The target is a cytochrome c domain-containing protein from Bacteroidota, possibly a single domain of it.

Target sequence: MFFGFNSAPPKVPDARQVKKSADAVRAGTKIYLDKCQICHDAQDIDMRKKSYTQMMPMLASMVDMEKLSKKEIDQVAAYVYSVSKK

Starting antibody Fv: VH: EVQLVESGGGLVQPGGSLRLSCAASGFTFSNYDMHWVRQAPGKGLEWVASIDPDDGDTSYADSVKGRFTISADTSKNTAYLQMNSLRAEDTAVYYCARAFPLSPDGEFLLYWGQGTLVTVSS VL: DIQMTQSPSSLSASVGDRVTITCRASQSIGDDLAWYQQKPGKAPKLLIYSASSLYSGVPSRFSGSRSGTDFTLTISSLQPEDFATYYCQQARNGRVTFGQGTKVEIK

Backbone model:
Amino acid sequence: MFFGFNSAPPKVPDARQVKKSADAVRAGTKIYLDKCQICHDAQDIDMRKKSYTQMMPMLASMVDMEKLSKKEIDQVAAYVYSVSKK
Amino acid sequence: EVQLVESGGGLVQPGGSLRLSCAASGFTFSNYDMHWVRQAPGKGLEWVASIDPDDGDTSYADSVKGRFTISADTSKNTAYLQMNSLRAEDTAVYYCARAFPLSPDGEFLLYWGQGTLVTVSS
Amino acid sequence: DIQMTQSPSSLSASVGDRVTITCRASQSIGDDLAWYQQKPGKAPKLLIYSASSLYSGVPSRFSGSRSGTDFTLTISSLQPEDFATYYCQQARNGRVTFGQGTKVEIK
């Protein structure tokens, strides 16, 4: 999927690559709450009703909009994976 | 800016009915669970009910089950609490609150309204 | 339902004191616990989420910790604006339980 920016959107981990440690989830929860909630609220998506794979396009948009580092991207992805439908 | 504004409180006789509203703005309403929490004068917080506005799934405290009904209208960004068969012990300030998910089944109440007072008295 | 046993129900303290409030969950809830502050006539305000994560804008004198099903809120040096009632809260499967509250009063 391509989002039409001047550059390709940042790569987000797929479900196999996502960090699943409690520490990554905790760090990602804080980043999401502090930075990403506004972008998610602009979209009609309930994370608990979507699989992580279904959430990946929204995640890619959020991390690009907030200009997150690779470490931050991995951590936010851990949070999103942890709350997504399995 | 997230805002939650409760309305519909007032004085009602025992056995009566009242409908509370929680008007929400500043976020996508269907993305988050909505809760009602009440506080009787001088007492602690008591959870009353929750709804997932996306699919209509609800939960109720045992103290209100069968008497209160939570609902949501996503076209109006509003949650409701229909209170029937009211009792004196239902006298409280009623808050609506928006959840934030922590895990597949865990959450906390991030944003709260100002509350609306319900008084059940003869 | 999961019960939250909060203690003490009240305490008296002076400005500068270290204050500790505890909650015990009746079963494992992991880190899914929040702490709130409430002042008279106001809605509760979030202090701590995920047992130990400080909400944005909350002073760093507030901290939270977990040991098993025991959770602790600590105020390292009590300030005049910290005299309030504090609640712990858990939620699972759309159901919510609060501790009974701890009123922190000026000595």

All structures and effects on binding described here come from computer prediction, not from laboratory measurement.

The first step is VH Y32→H/P104→R (numbering is sequential along each chain, and residues without a VH or VL label are the target's). VH Y32, in CDR-H1, hydrogen-bonds to D41, while VH P104, in CDR-H3, only grazes R48, S82 and V83. The pair is computed to be favorable and becomes the baseline. The histidine packs against D44 and hydrogen-bonds to it. The arginine lies along S82, V83 and K86, bonding to the backbone of S82 and S84 and, through its own backbone, to R48. Its reach and hydrogen-bond donors plausibly suit the target's C-terminal tail, though either mutation could account for the gain.

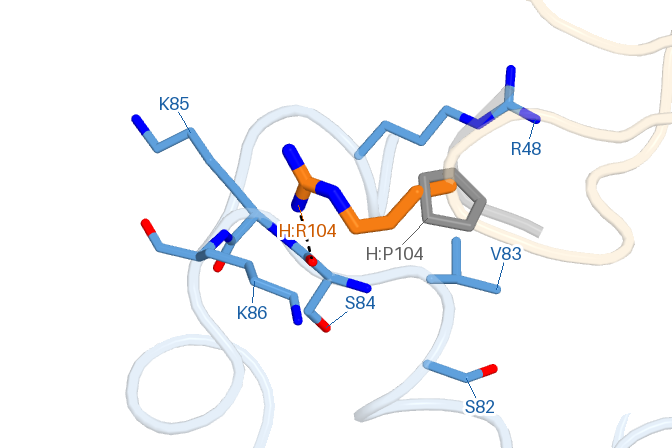
VH P104→R near R48 and S82 through K86, with the old side chain gray, the new one orange and target residues blue. Only one of the repeated predictions is pictured each time, with dashes for its possible hydrogen bonds; the discussion ignores those that don't recur across predictions.

The second step combines VH N31→F/R104→I with VL D31→N. VH N31 hydrogen-bonds to the D44 backbone, VH R104 holds the tail, and VL D31, in CDR-L1, forms a salt bridge with R26. The calculation strongly disfavors the combination. The phenylalanine packs along D44, I45 and D46, but the isoleucine and asparagine make only glancing contact. Losing polar interactions at three separate sites probably outweighs the added packing.

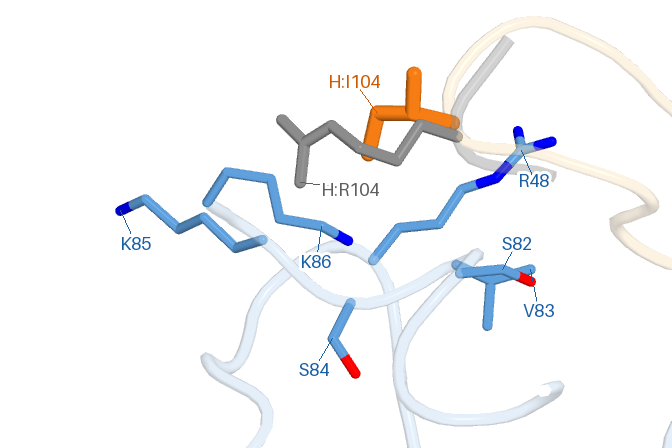
VH R104→I beside R48 and the stretch from S82 to K86.

Next comes VH N31→Y/F100→V/G106→T. Besides the bond from VH N31 to D44, this involves two CDR-H3 contacts: VH F100 rests against Y32, L33 and Q43, and the backbone of VH G106 bonds to R48. These mutations are predicted to weaken binding. The tyrosine trades a hydrogen bond for packing on D44 through D46, the threonine has no lasting contact, and the valine seems too short to cover the hydrophobic patch beneath it.

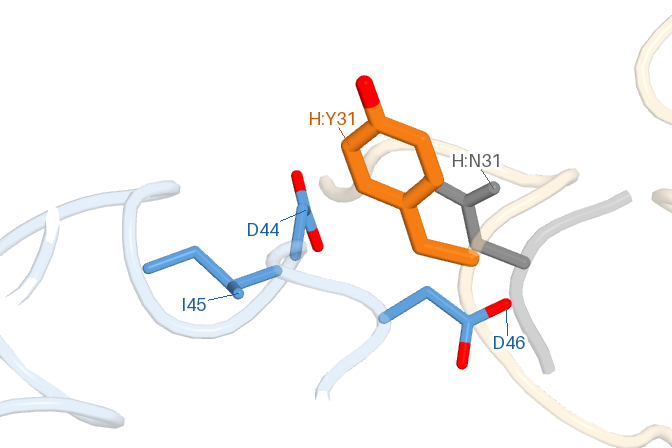
VH N31→Y alongside D44, I45 and D46.

VH P101→A alters a CDR-H3 residue that packs against V83 and bonds through its backbone to Y79. The mutation is computed to be unfavorable. Alanine keeps both interactions, and although VH F100 slips away from Q43, the contacts offer little explanation. Proline's rigid ring may help hold the loop in its binding shape.

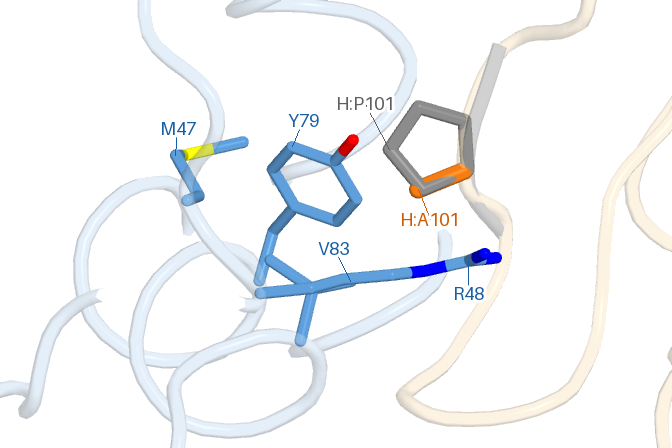
VH P101→A among M47, R48, Y79 and V83.

The fifth step joins VH L102→E to VL Y49→L/S53→G. VH L102 lightly brushes T29, Y79, S82 and V83; the framework residue VL Y49 lies against T29, K30 and L33; and VL S53 just reaches R26. The set is predicted to be harmful. The new leucine loses K30, the glycine makes no stable contact, and VH R104 comes off V83. The glutamate finds no salt bridge, and an unpaired charge near Y79 and V83 may be costly.

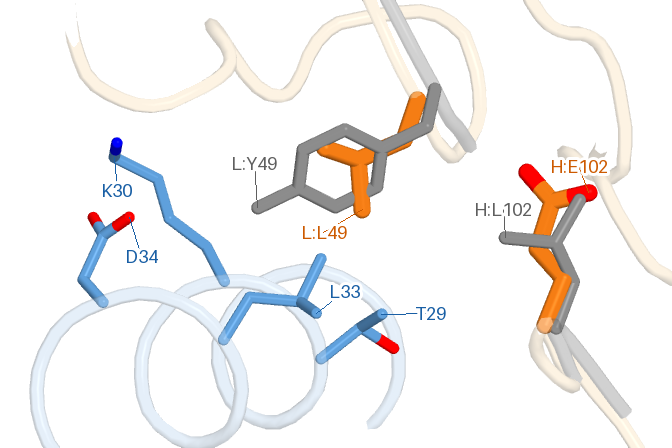
VL Y49→L and VH L102→E, shown with T29, K30, L33 and D34.

VH F108→M replaces a CDR-H3 ring that makes only marginal contact with L33. It is favored by the calculation and joins the baseline. Methionine touches L33 just as lightly, and VH F100 loses its packing with Q43, so the contacts do not explain the gain. A flexible side chain may simply fit the loop better.

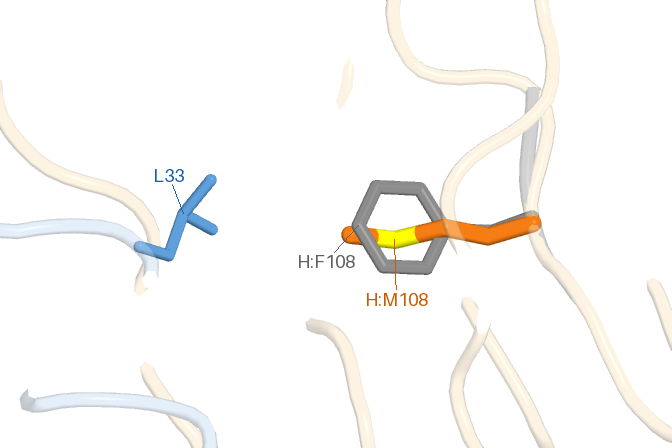
VH F108→M next to L33.

In VH N31→Y/D54→Y/D55→N, the old asparagine bonds to the D44 backbone, and both CDR-H2 aspartates form salt bridges with K49. The calculation disfavors this step. VH Y31 again offers packing in place of a hydrogen bond, VH Y54 leans on K49, and VH N55 scarcely reaches it. Neutral side chains probably serve this lysine less well than carboxylates.

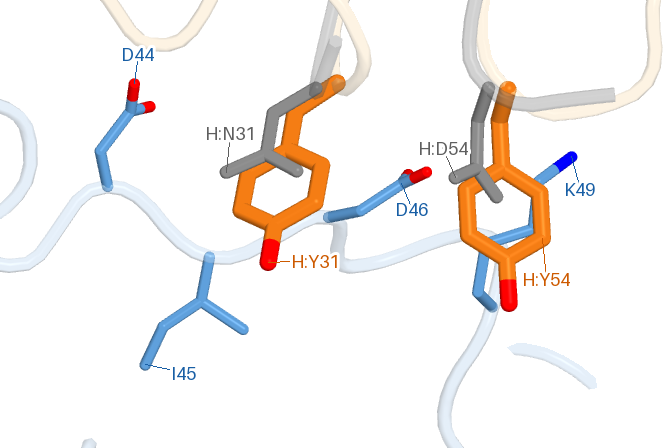
VH N31→Y/D54→Y with D44, I45, D46 and K49.

The eighth step pairs VH T28→I with VL S56→N. The CDR-H1 threonine hydrogen-bonds to D44 through both side chain and backbone, while the CDR-L2 serine skims D34. The pair is predicted to be harmless but brings no gain, so the baseline stands. Isoleucine keeps the backbone bond and packs against D44, apparently an even exchange for the hydroxyl. The asparagine remains peripheral.

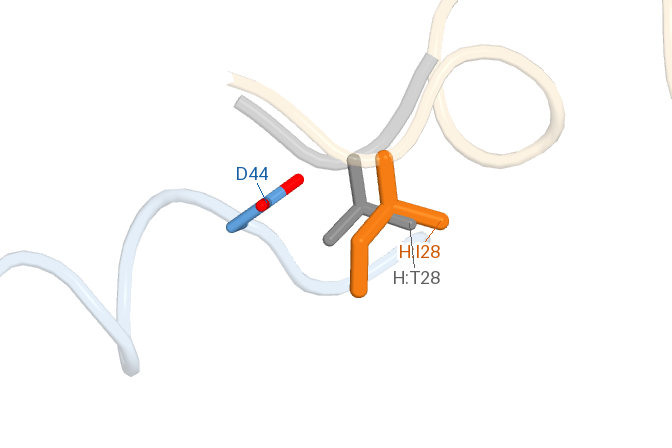
VH T28→I beside D44.

VH L102→F is then tried with VL D31→G/Y49→M. VH L102 sits loosely near T29, R48, Y79, S82 and V83, VL D31 pairs with R26, and VL Y49 covers T29, K30 and L33. Together they are predicted to weaken binding greatly. Methionine preserves the tyrosine's contacts, but glycine gives up the salt bridge. The phenylalanine gains no firm packing, and its bulk may be why VH R104 loses its hold on Y81, V83 and S84. New hydrogen bonds from VL S53 and VL S56 do not compensate. Both steps that remove VL D31 fare very poorly in the calculation, although neither isolates it.

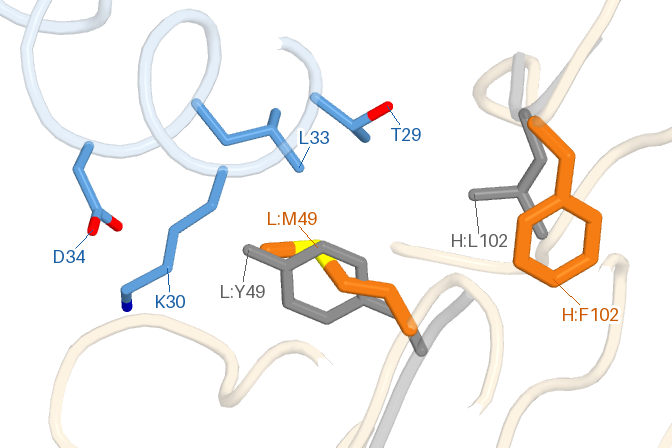
VL Y49→M and VH L102→F, shown with T29, K30, L33 and D34.

VH D33→S concerns a CDR-H1 aspartate that forms a salt bridge with R48 in the starting design but only grazes it in the baseline. The mutation is computed to be neutral and is not kept. Serine makes no persistent contact, suggesting that the charge here contributes little.

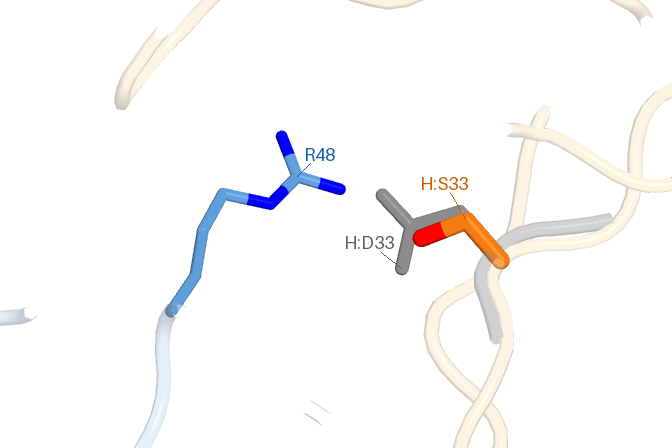
VH D33→S near R48.

The eleventh step is VH D52→F/D54→E/S103→G. Both aspartates pair with K49, though VH D52 also lies close to the like-charged D46, and the backbone of VH S103 bonds to R48. The result is computed to be unfavorable. Phenylalanine removes the repulsion and packs on D46 and K49, but cannot form a salt bridge. The glutamate loses the target despite keeping its charge, the glycine drops the R48 bond, and VH T28 lets go of D44. Pairing with K49 seems to depend on side-chain length as well as charge.

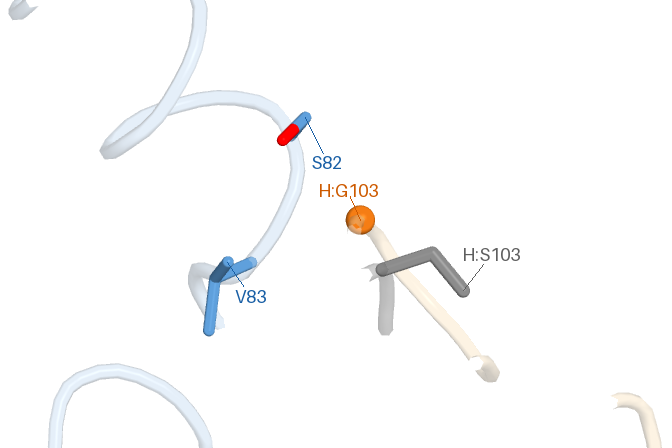
VH S103→G next to S82 and V83.

VH L102→M/S103→N changes the loosely placed leucine and the adjacent serine whose backbone bonds to R48. Predicted binding is essentially unchanged, and so is the baseline. The methionine's backbone bonds to T29, while the asparagine makes only light contacts. VH D52 gains a salt bridge with R48 as VH D55 loses its own with K49, and gains and losses appear to cancel.

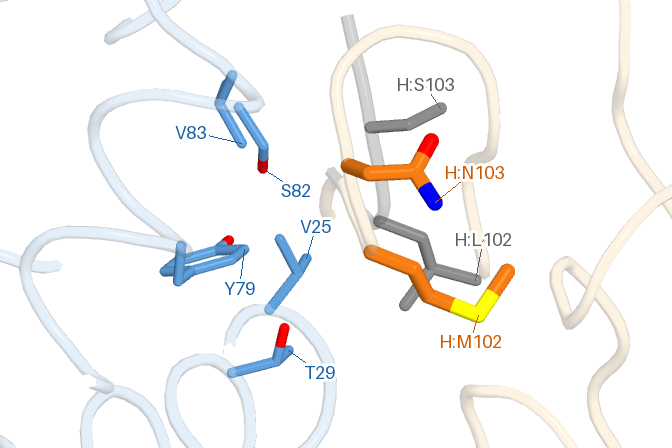
VH L102→M/S103→N among V25, T29, Y79, S82 and V83.

In VH D54→E/R104→E, the aspartate starts out paired with K49. The arginine bonds to R48, Y81, S82 and S84 and packs along the tail, close to the positive K86. The step is predicted to be harmful. VH E54 again misses K49, and now sits near the negative D46. VH E104 keeps only the backbone bond to S82 and does not pair with K86. The tail's carbonyl groups probably call for a long hydrogen-bond donor, even with a lysine nearby.

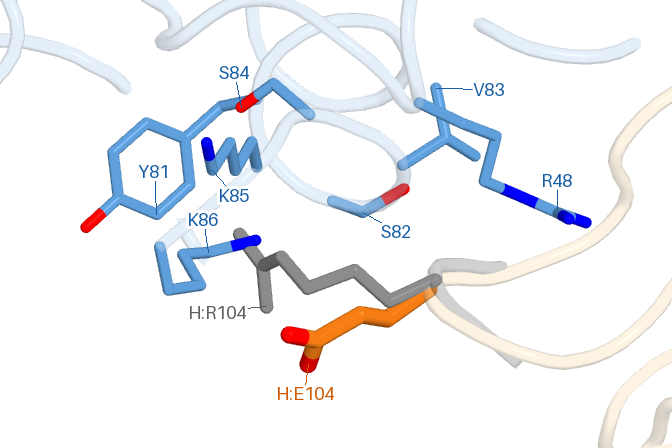
VH R104→E with R48 and the stretch from Y81 to K86.

The fourteenth step couples VH F100→L with VL Y55→L. The phenylalanine packs against Y32, L33 and Y79, whereas the CDR-L2 tyrosine has no stable target contact in the baseline. This pair is computed to be highly unfavorable. VH L100 retains Y32 and L33 but loses Y79, VL L55 only brushes L33, and backbone bonds to R48 and K30 disappear elsewhere. As with valine, a smaller aliphatic group seems unable to span the patch, though the tyrosine may also matter as structural support.

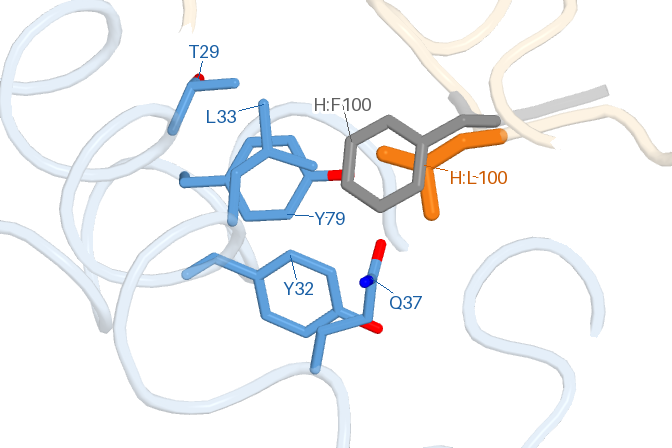
VH F100→L among T29, Y32, L33, Q37 and Y79.

VL Y49→L now appears alone, replacing the ring that lies on T29, K30 and L33. It is predicted to be harmless, without improving on the baseline. Leucine keeps only L33 and VH F100 loses Y32, while VL S56 gains a hydrogen bond to D34. The ring thus seems dispensable, which points to VH L102→E or VL S53→G as the likelier trouble in the fifth step.

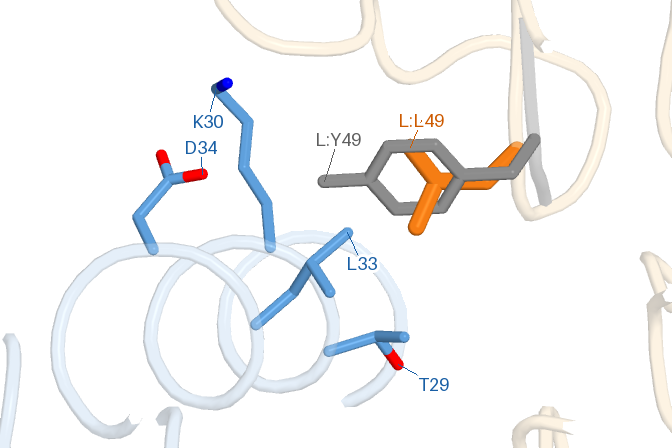
VL Y49→L beside T29, K30, L33 and D34.

The sixteenth step is VH T28→I/D33→S/D105→E. The threonine hydrogen-bonds to D44, and both aspartates lie at the fringe of R48. The combination is predicted to be helpful and becomes the baseline. Isoleucine packs against D44, the serine now hydrogen-bonds to R48, and the glutamate has no lasting target contact. VH P101 settles against R48, while VH R104 loses its bond to it. Since the first two mutations appeared earlier in steps computed to be neutral, the gain may come from VH D105→E or from a joint rearrangement around R48.

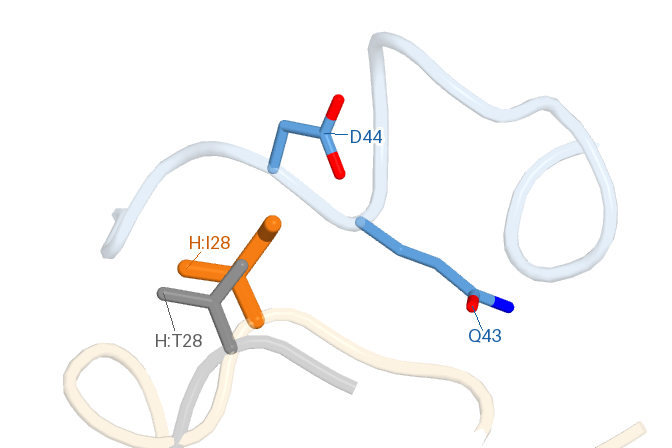
VH T28→I next to Q43 and D44.

This baseline is the best design overall, carrying VH T28→I/Y32→H/D33→S/P104→R/D105→E/F108→M with VL unchanged. It is predicted to bind far better than the start, and its interface is modelled with confidence.

Final design: VH: EVQLVESGGGLVQPGGSLRLSCAASGFIFSNHSMHWVRQAPGKGLEWVASIDPDDGDTSYADSVKGRFTISADTSKNTAYLQMNSLRAEDTAVYYCARAFPLSREGEMLLYWGQGTLVTVSS VL: DIQMTQSPSSLSASVGDRVTITCRASQSIGDDLAWYQQKPGKAPKLLIYSASSLYSGVPSRFSGSRSGTDFTLTISSLQPEDFATYYCQQARNGRVTFGQGTKVEIK

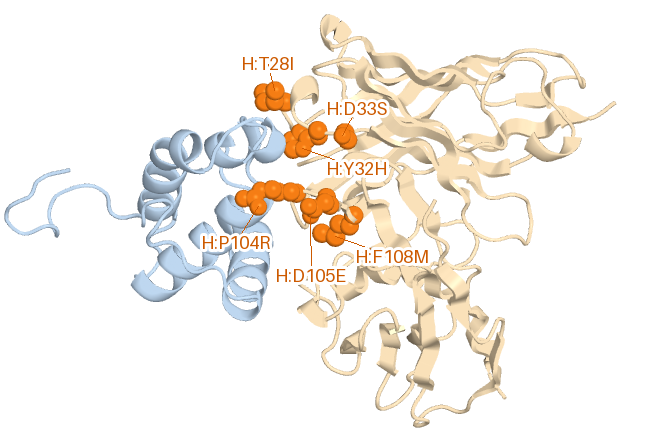
The final complex, with the target pale blue, the binder pale orange and side chains that differ from the start as orange spheres.

For this target, the predictions favor a CDR-H3 with a large aromatic at VH 100 to cover Y32, L33 and Y79, proline at VH 101 against R48 and V83, and arginine at VH 104 to bond to the tail's backbone. Methionine is preferred to phenylalanine at VH 108, and VH R98 and VH Y111 supply hydrogen bonds to Q37. Around this core, the calculations favor aspartates at VH 52, 54 and 55 facing K49, another at VL 31 facing R26, and asparagine at VH 31 for the D44 backbone. There is more latitude at VH 28, VH 33 and VL 49.

The changes to avoid, judging mostly from combined mutations, are shrinking VH F100, replacing VH P101 or VH R104, putting an aromatic at VH 31 or a charge or ring at VH 102, lengthening VH D54, and removing the carboxylates that meet K49 and R26.